Biochemist: The target is an HPt domain-containing protein from Oxalobacteraceae, possibly just one domain of it: MATVQPADQQFFARLAELNEKFAARLPSTMERLAALSQQLERAGEPGFDVAPAAGEVQAMLHTLAGSAATFGFRGLGHHARLLEQRLRVLRAFDVVAATEWQAWRAELDEYVRVAHRDPKSLG

The starting binder is a nanobody, numbered sequentially along its chain: QVQLVESGGGLVQPGGSLRLSCAASRSISSFIYMGWYRQAPGKERESVASHYSGGSTVYADSVKGRFTISRDNAKNTVYLQMNSLKPEDTAVYYCTTLGPGSKSLSWGQGTQVTVSS

Computed backbone of the complex, before any changes:
């Protein structure tokens, strides 16, 4: 069994603390994503501007995708990356049908529900 | 600017197979998305199959189990393998992509697929 040095013990303790802080913030992050998803209920309707809510969702998913694996939540980060990529594609179209927006929202809502209940169950 | 050229369309009997190709004018290894859309006369354009960076794929329900999207980075090409074709699959098929840092899609000019007995 390898001997753990004092500096390694301090590093692992700091990493564990950062992981706990990340996990503690997840419920509020998921509540905000749920609220933003609700703001997108009319996405795809003529005249509805998706940019404010979609922009914030994209930024939040980007942050989750970039940081969650570092803190031990690889599945959470992986699914956030997929959702962000799909959102970027939808936002790149000039016109997106409401059914396409609502299909993506359904996946976002499922991600939020699972991540809120048990963020490590995503894998 | 990336340019996309589709090929492999044609006339095929129901139950037949076709493989569509989409050749890109530059490396696709860094693209975050490549996909196939189709449009039948009088209908809205619809997503058929999508391939995201990292290997994830998404299919329309109407083609799941019959169509497979894949990419060959060495050839800068994305493929759509279409099996068990139905008359409802008749459409112009378009390749599309979103490059790194781009906010707008690039589109090919389309290839016709006709499934007719």
């Amino acid at each position: 069994m390898a001997t753990v040095q004092p500096a390694d013990q301090q590093f692992f303790a700091r990493l564990a603390e950062l992981n706990e802080k990340f996990a503690a913030r997840l419920p509020s992050t998921m509540e905000r994503l749920a609220a933003l998803s609700q703001q997108l209920e009319r996405a795809g309707e003529p005249g509805f501007d998706v940019a404010p809510a979609a922009g914030e969702v994209q930024a939040m998913l980007h942050t989750l995708a970039g940081s969650a694996a570092t803190f031990g939540f690889r599945g959470l980060g992986h699914h956030a990356r997929l959702l962000e990529q799909r959102l970027r594609v939808l936002r790149a179209f000039d016109v997106v049908a409401a059914t396409e927006w609502q299909a993506w929202r359904a996946e976002l809502d499922e991600y939020v529900r699972v991540a809120h209940r048990d963020p490590k169950s995503l894998g | 600017q990336v340019q996309l050229v589709e090929s492999g369309g044609g006339l095929v009997q129901p139950g037949g197979s076709l493989r569509l190709s989409c050749a890109a004018s530059r490396s696709i290894s860094s693209f975050i998305y490549m996909g196939w859309y189709r449009q039948a006369p009088g209908k809205e354009r619809e997503s058929v199959a999508s391939h995201y960076s990292g290997g994830s794929t998404v299919y329309a329900d109407s083609v799941k189990g019959r169509f497979t999207i894949s990419r060959d980075n060495a050839k800068n090409t994305v493929y759509l393998q279409m099996n068990s074709l139905k008359p409802e699959d008749t459409a112009v098929y378009y390749c599309t992509t979103l490059g790194p840092g781009s906010k707008s899609l690039s589109w090919g000019q389309g290839t016709q697929v006709t499934v007719s007995s």

What does the site look like?

Structural biologist: It is mostly helical, with the target's hydrophobic V89, A92 and loop residue F93 beside its polar Q85, R86 and R88. The nanobody meets it with all three CDRs and the framework residues Y37 and W107. All structures here are computed, and every effect on binding is a judgment drawn from a model's assessment of the interface, not a measurement.

Biochemist: We begin in the binder's CDR2, with Y to R at position 52 and V to I at 58.

Structural biologist: Y52 lies against the target's Q85, R86 and V89, while V58 grazes R86. The pair ranks far lower than the starting baseline, and no reliable pose emerges. Trading an aromatic ring for a positive charge near R86 may be costly, but the two mutations can't be separated.

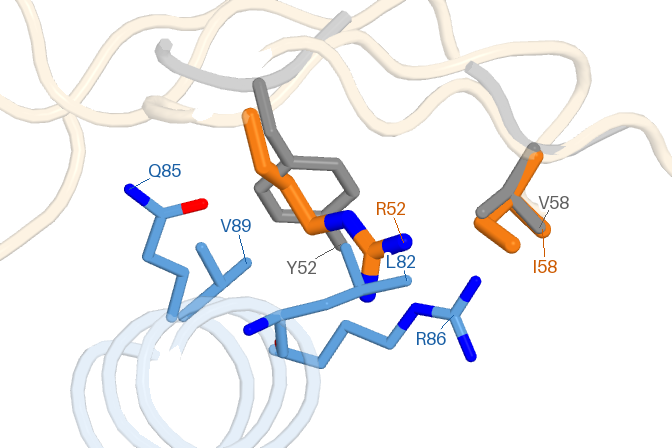
Y to R at 52 and V to I at 58, overlaid on the earlier pose near L82, Q85, R86 and V89, with old side chains gray, new ones orange and target residues blue. Here and below, any dashes link polar atoms that lie close in one sampled model; the description keeps to bonds found in a majority of the models.

Biochemist: What about Y to I at position 33, in CDR1?

Structural biologist: Y33 rests on the target's V89. Predicted affinity decreases, and the binding arrangement becomes uncertain. Isoleucine is hydrophobic too, but its short, branched shape probably can't replace a flat ring.

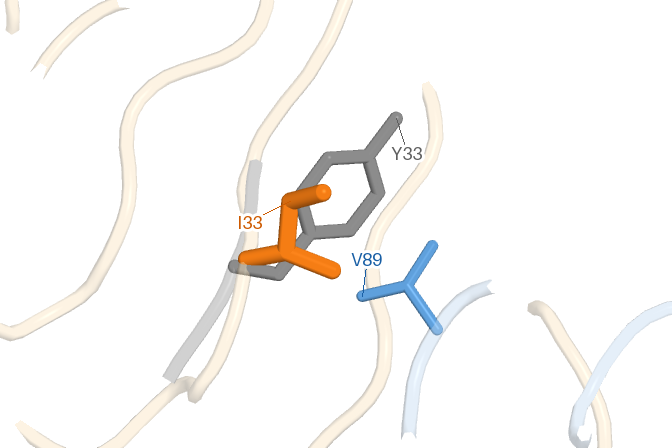
Y to I at 33, overlaid on the earlier pose beside the target's V89.

Biochemist: Next come V to N at position 58 and S to G at 104.

Structural biologist: Both binder residues make only glancing contact, V58 with the target's R86 and S104 with A92. The combination is predicted to destabilize the complex severely, leaving no dependable pose. A lost hydrophobic side chain or a floppier CDR3 could be responsible.

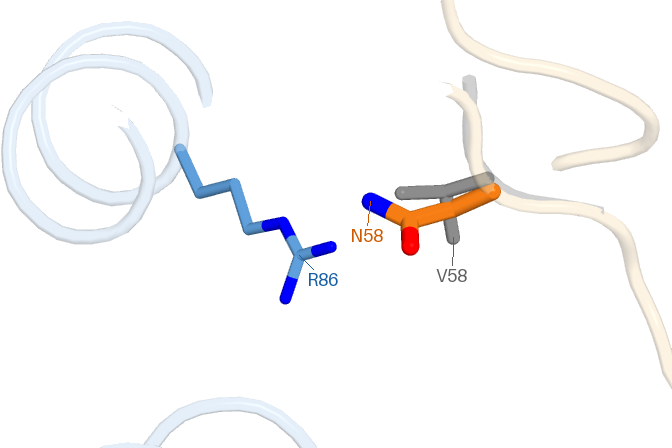
V to N at 58, overlaid on the earlier pose near the target's R86.

Biochemist: And S to R at position 102, in CDR3?

Structural biologist: S102 just brushes the target's R88. The ranking is essentially unchanged, so the baseline stays. R102 makes a backbone hydrogen bond to R88, but that brings no evident benefit.

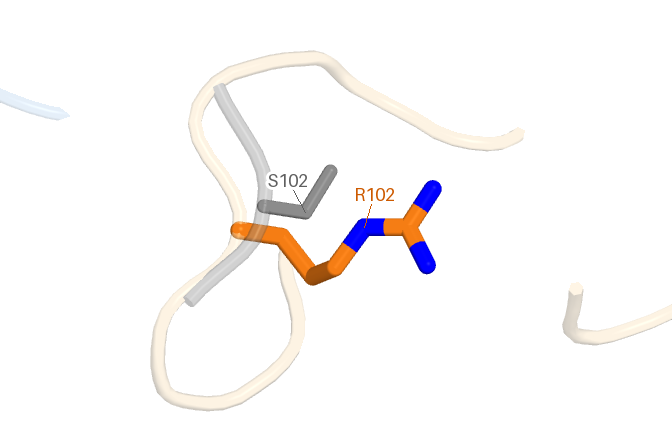
S to R at 102, with no target residue close enough to be drawn.

Biochemist: What does V to A at position 58 do by itself?

Structural biologist: It trims the valine that skims the target's R86. The variant ranks lower and can't be placed with confidence. So light a contact hardly explains that; perhaps valine also supports the shape of CDR2.

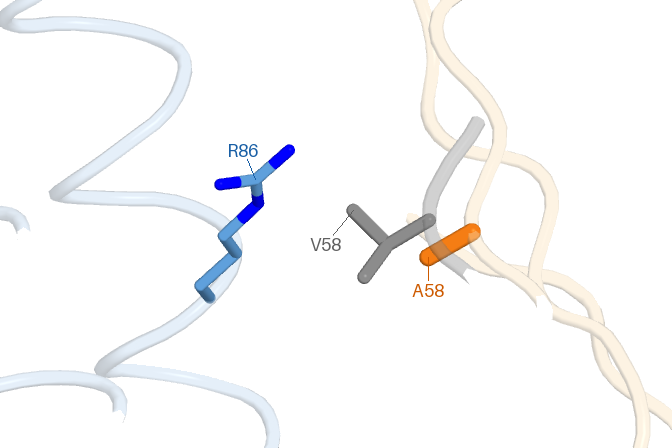
V to A at 58, near the target's R86.

Biochemist: Then S to A at position 53, also in CDR2?

Structural biologist: S53 forms a hydrogen bond with the target's Q85. Predicted affinity increases, and this becomes the baseline. A53 only grazes L82 and Q85, but other contacts shift: the binder's I32 gains V89 and Y33 gains F93, while Y52 leaves Q85 and L98 leaves R88. Giving up the hydrogen bond may let the nanobody settle more snugly on the hydrophobic patch.

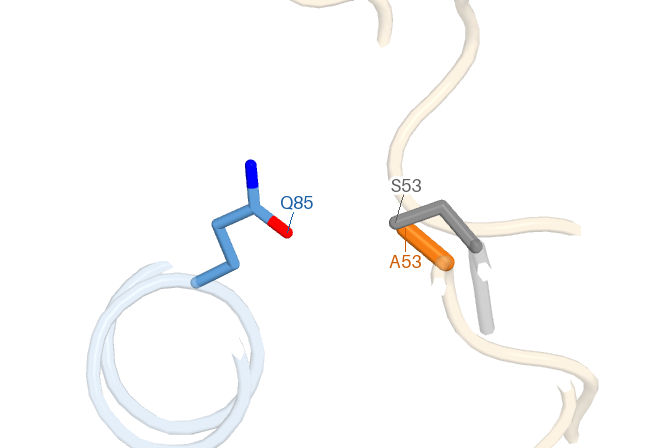
S to A at 53 near the target's Q85, with the old binder overlaid on the new pose.

Biochemist: With A53 in place, how does Y to I at position 33 fare?

Structural biologist: The tyrosine now spans the target's V89 and F93. Replacing it ranks far lower, with no trustworthy pose. Isoleucine presumably lacks the reach to cover both.

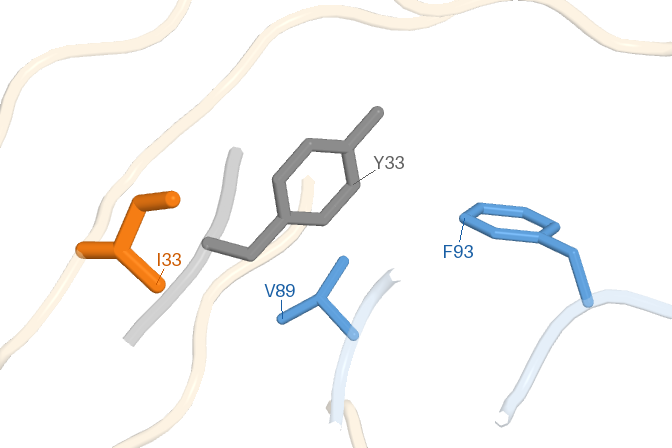
Y to I at 33, beside the target's V89 and F93.

Biochemist: Now M to L at position 34, together with P to E at 100.

Structural biologist: The binder's M34, in CDR1, has no consistent target contact, and P100, in CDR3, lightly touches the target's R88. Together the mutations are predicted to stabilize the complex, and both are carried forward. L34 still has no regular partner on the target, while the binder's new E100 hydrogen-bonds to Q85 and makes a backbone hydrogen bond to R88. An acid plausibly suits that polar, positive edge, though an indirect contribution from L34 can't be excluded.

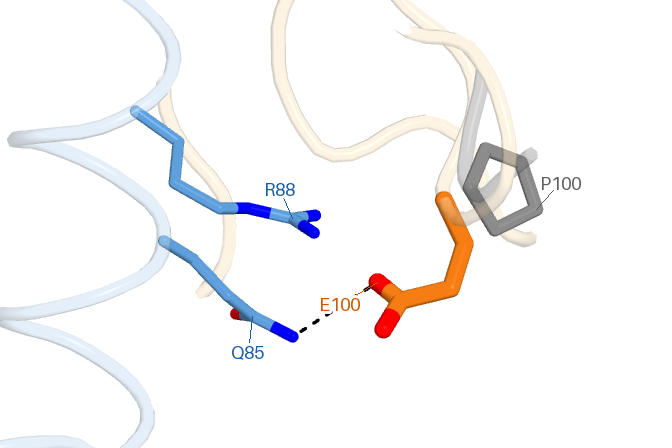
P to E at 100, with the target's Q85 and R88.

Biochemist: What happens with G to F at position 54?

Structural biologist: This CDR2 glycine sits at the fringe of the target's L82. Predicted affinity decreases sharply, and the pose is no longer well defined. The ring may be too bulky, or the loop may need a backbone shape that glycine allows.

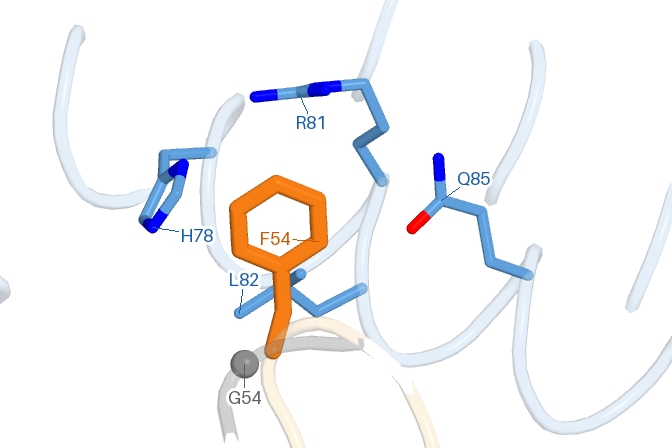
G to F at 54, overlaid on the earlier pose near the target's H78, R81, L82 and Q85.

Biochemist: And L to F at position 105, in CDR3?

Structural biologist: L105 nestles against the target's A92 and F93. Phenylalanine ranks higher and joins the baseline. It keeps both contacts and adds V89, although the binder's W107 loses touch with F93. The broader ring seems to cover the hydrophobic patch more completely.

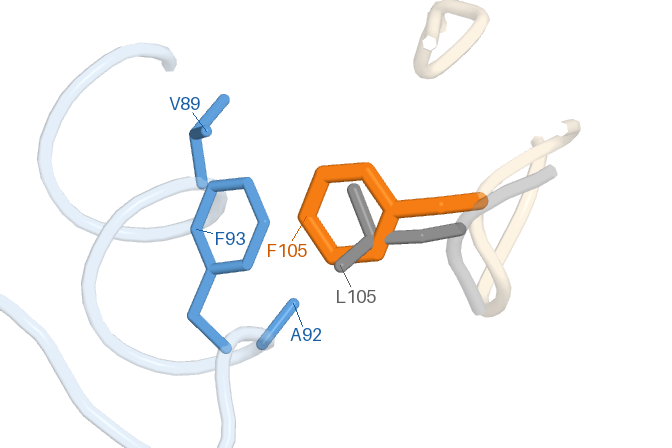
L to F at 105, with the target's V89, A92 and F93.

Biochemist: Suppose we reverse a charge, with E to R at the binder's position 100.

Structural biologist: That glutamate has the hydrogen bond to the target's Q85 and the backbone bond to R88. The reversal is predicted to destabilize the complex. Arginine keeps the backbone bond but loses Q85, and it puts a positive charge near R88, so the side chain itself probably matters here.

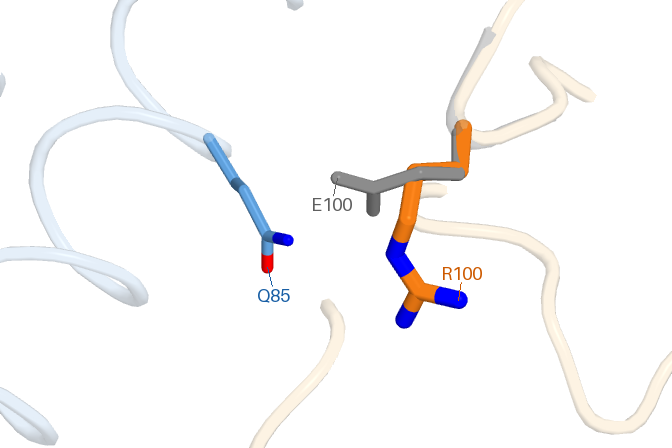
E to R at the binder's position 100, near the target's Q85.

Biochemist: How about Y to I at position 33 with S to M at 50?

Structural biologist: Y33 covers the target's V89 and F93, and in this baseline S50, in CDR2, hydrogen-bonds to the target's own E100. This variant ranks far lower and has no convincing pose. Methionine can't reproduce the serine's bond, but isoleucine at 33 does badly enough alone that the cost of M50 is unknown.

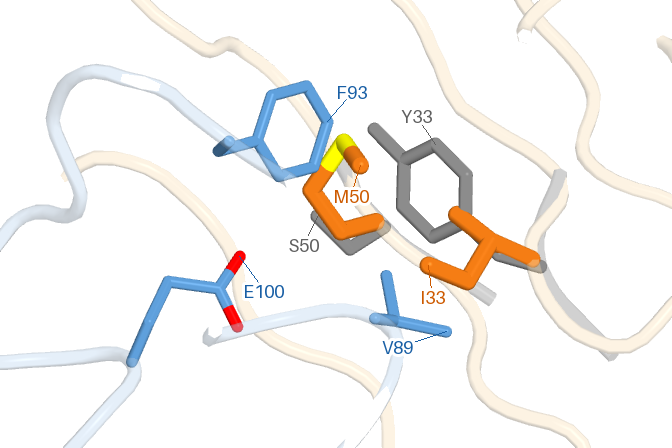
Y to I at 33 and S to M at 50, overlaid on the earlier pose near the target's V89, F93 and E100.

Biochemist: What if the ring stays, with Y to F at position 33?

Structural biologist: That removes only the hydroxyl from the side chain lying across the target's V89 and F93. Predicted affinity decreases. F33 retains both contacts, so they don't explain the drop. The hydroxyl apparently contributes something, though no hydrogen bond from it to the target is evident.

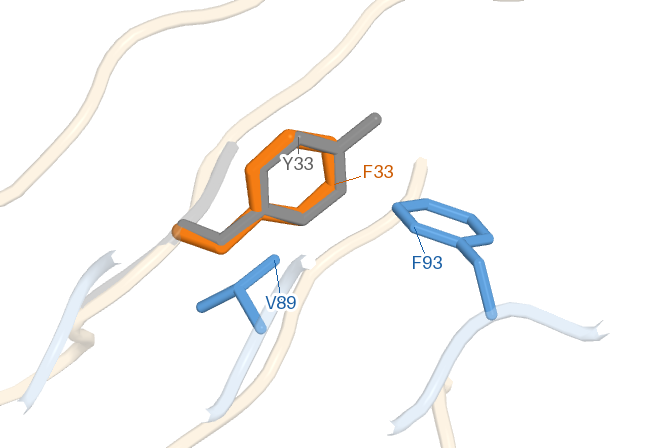
Y to F at 33, against the target's V89 and F93.

Biochemist: Next, S to Y at position 50 and E to S at 100.

Structural biologist: The binder's S50 bonds to the target's E100, and the binder's E100 bonds to Q85 and R88. A large destabilization is predicted, with no settled pose. Tyrosine may crowd the space that serine fits, and serine at 100 lacks glutamate's reach and charge. Either could account for it.

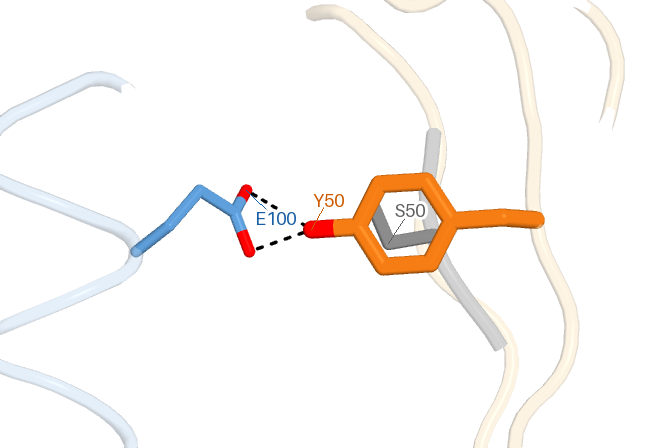
S to Y at 50, near the target's E100.

Biochemist: And two lysines, Y to K at position 52 and V to K at 58?

Structural biologist: By now Y52 lies against the target's R86 and V89 and hydrogen-bonds to its E100, which V58 also touches. The double mutant ranks far lower, and its placement is unreliable. Lysines might pair with that glutamate, but this likely can't repay the lost packing, especially with R86 close by. Neither mutation can be blamed alone.

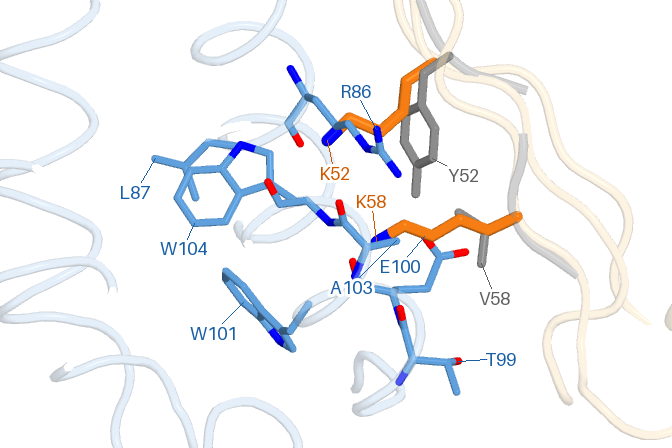
Y to K at 52 and V to K at 58, overlaid on the earlier pose near target residues including R86, E100 and A103.

Biochemist: What about L to Y at position 98, in CDR3?

Structural biologist: L98 leans on the target's V89. The mutation is predicted to stabilize the complex and enters the baseline. Y98 reaches both V89 and A92, and the binder's E100 exchanges its backbone bond to R88 for a salt bridge. Wider hydrophobic coverage and the charge pair may both help.

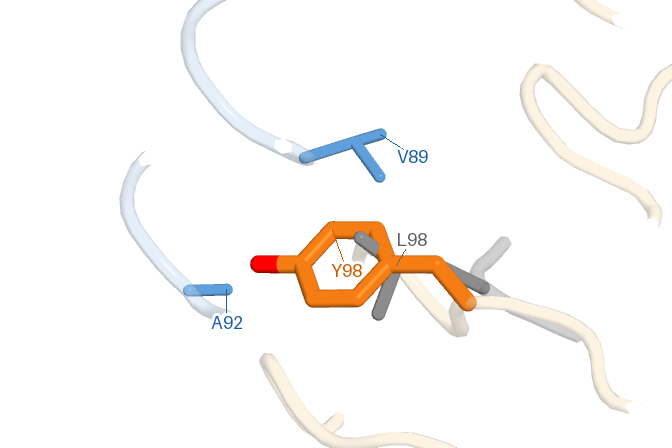
L to Y at 98, with the target's V89 and A92.

Biochemist: And Y to S at position 33?

Structural biologist: The tyrosine still bridges the target's V89 and F93. With serine, predicted affinity decreases steeply and no credible pose remains. A hydroxyl without the ring presumably leaves that surface uncovered.

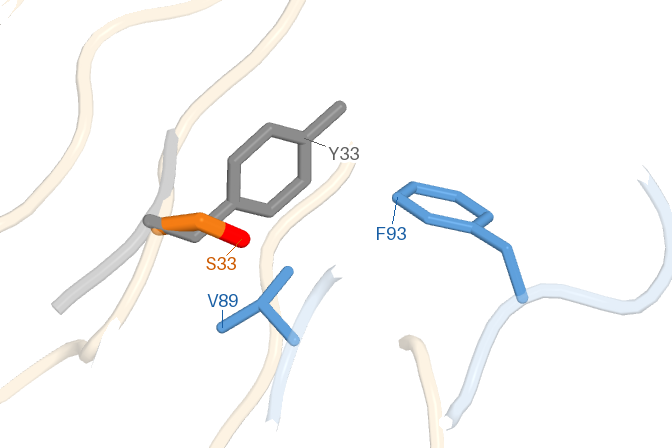
Y to S at 33, overlaid on the earlier pose beside the target's V89 and F93.

Biochemist: Which design comes out best overall?

Structural biologist: The one carrying L34, A53, Y98, E100 and F105. It ranks far higher than the start, and its interface is predicted with confidence.

Its sequence is: QVQLVESGGGLVQPGGSLRLSCAASRSISSFIYLGWYRQAPGKERESVASHYAGGSTVYADSVKGRFTISRDNAKNTVYLQMNSLKPEDTAVYYCTTYGEGSKSFSWGQGTQVTVSS

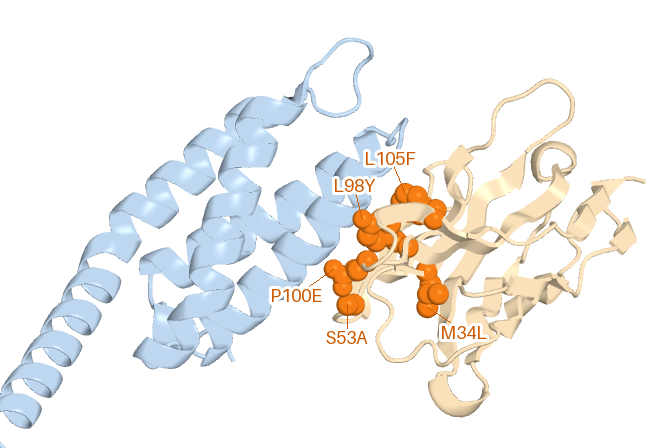
The final complex, with the target pale blue, the binder pale orange and the side chains that differ from the start as orange spheres.

Biochemist: So what does this target want from a binder?

Structural biologist: The predictions favor aromatic coverage of the target's V89, A92 and F93. The binder's Y33, Y98 and F105 provide it, joined by I32 on V89 and Y37 on F93. At position 33, tyrosine beats phenylalanine, isoleucine and serine.

At the polar edge, they favor glutamate at the binder's position 100, paired with the target's R88, and alanine over serine at 53. The rest of CDR2 looks best left alone: S50 and Y52 hydrogen-bond to the target's E100, Y52 also covers R86 and V89, S56 bonds to E107, and V58 sits against E100 and A103. The case for keeping S50 and Y52 rests on those contacts and on paired mutations only.

The predictions argue against a bulky ring at the binder's position 54, shrinking V58, arginine at 100, and probably positive charges in place of Y52 and V58.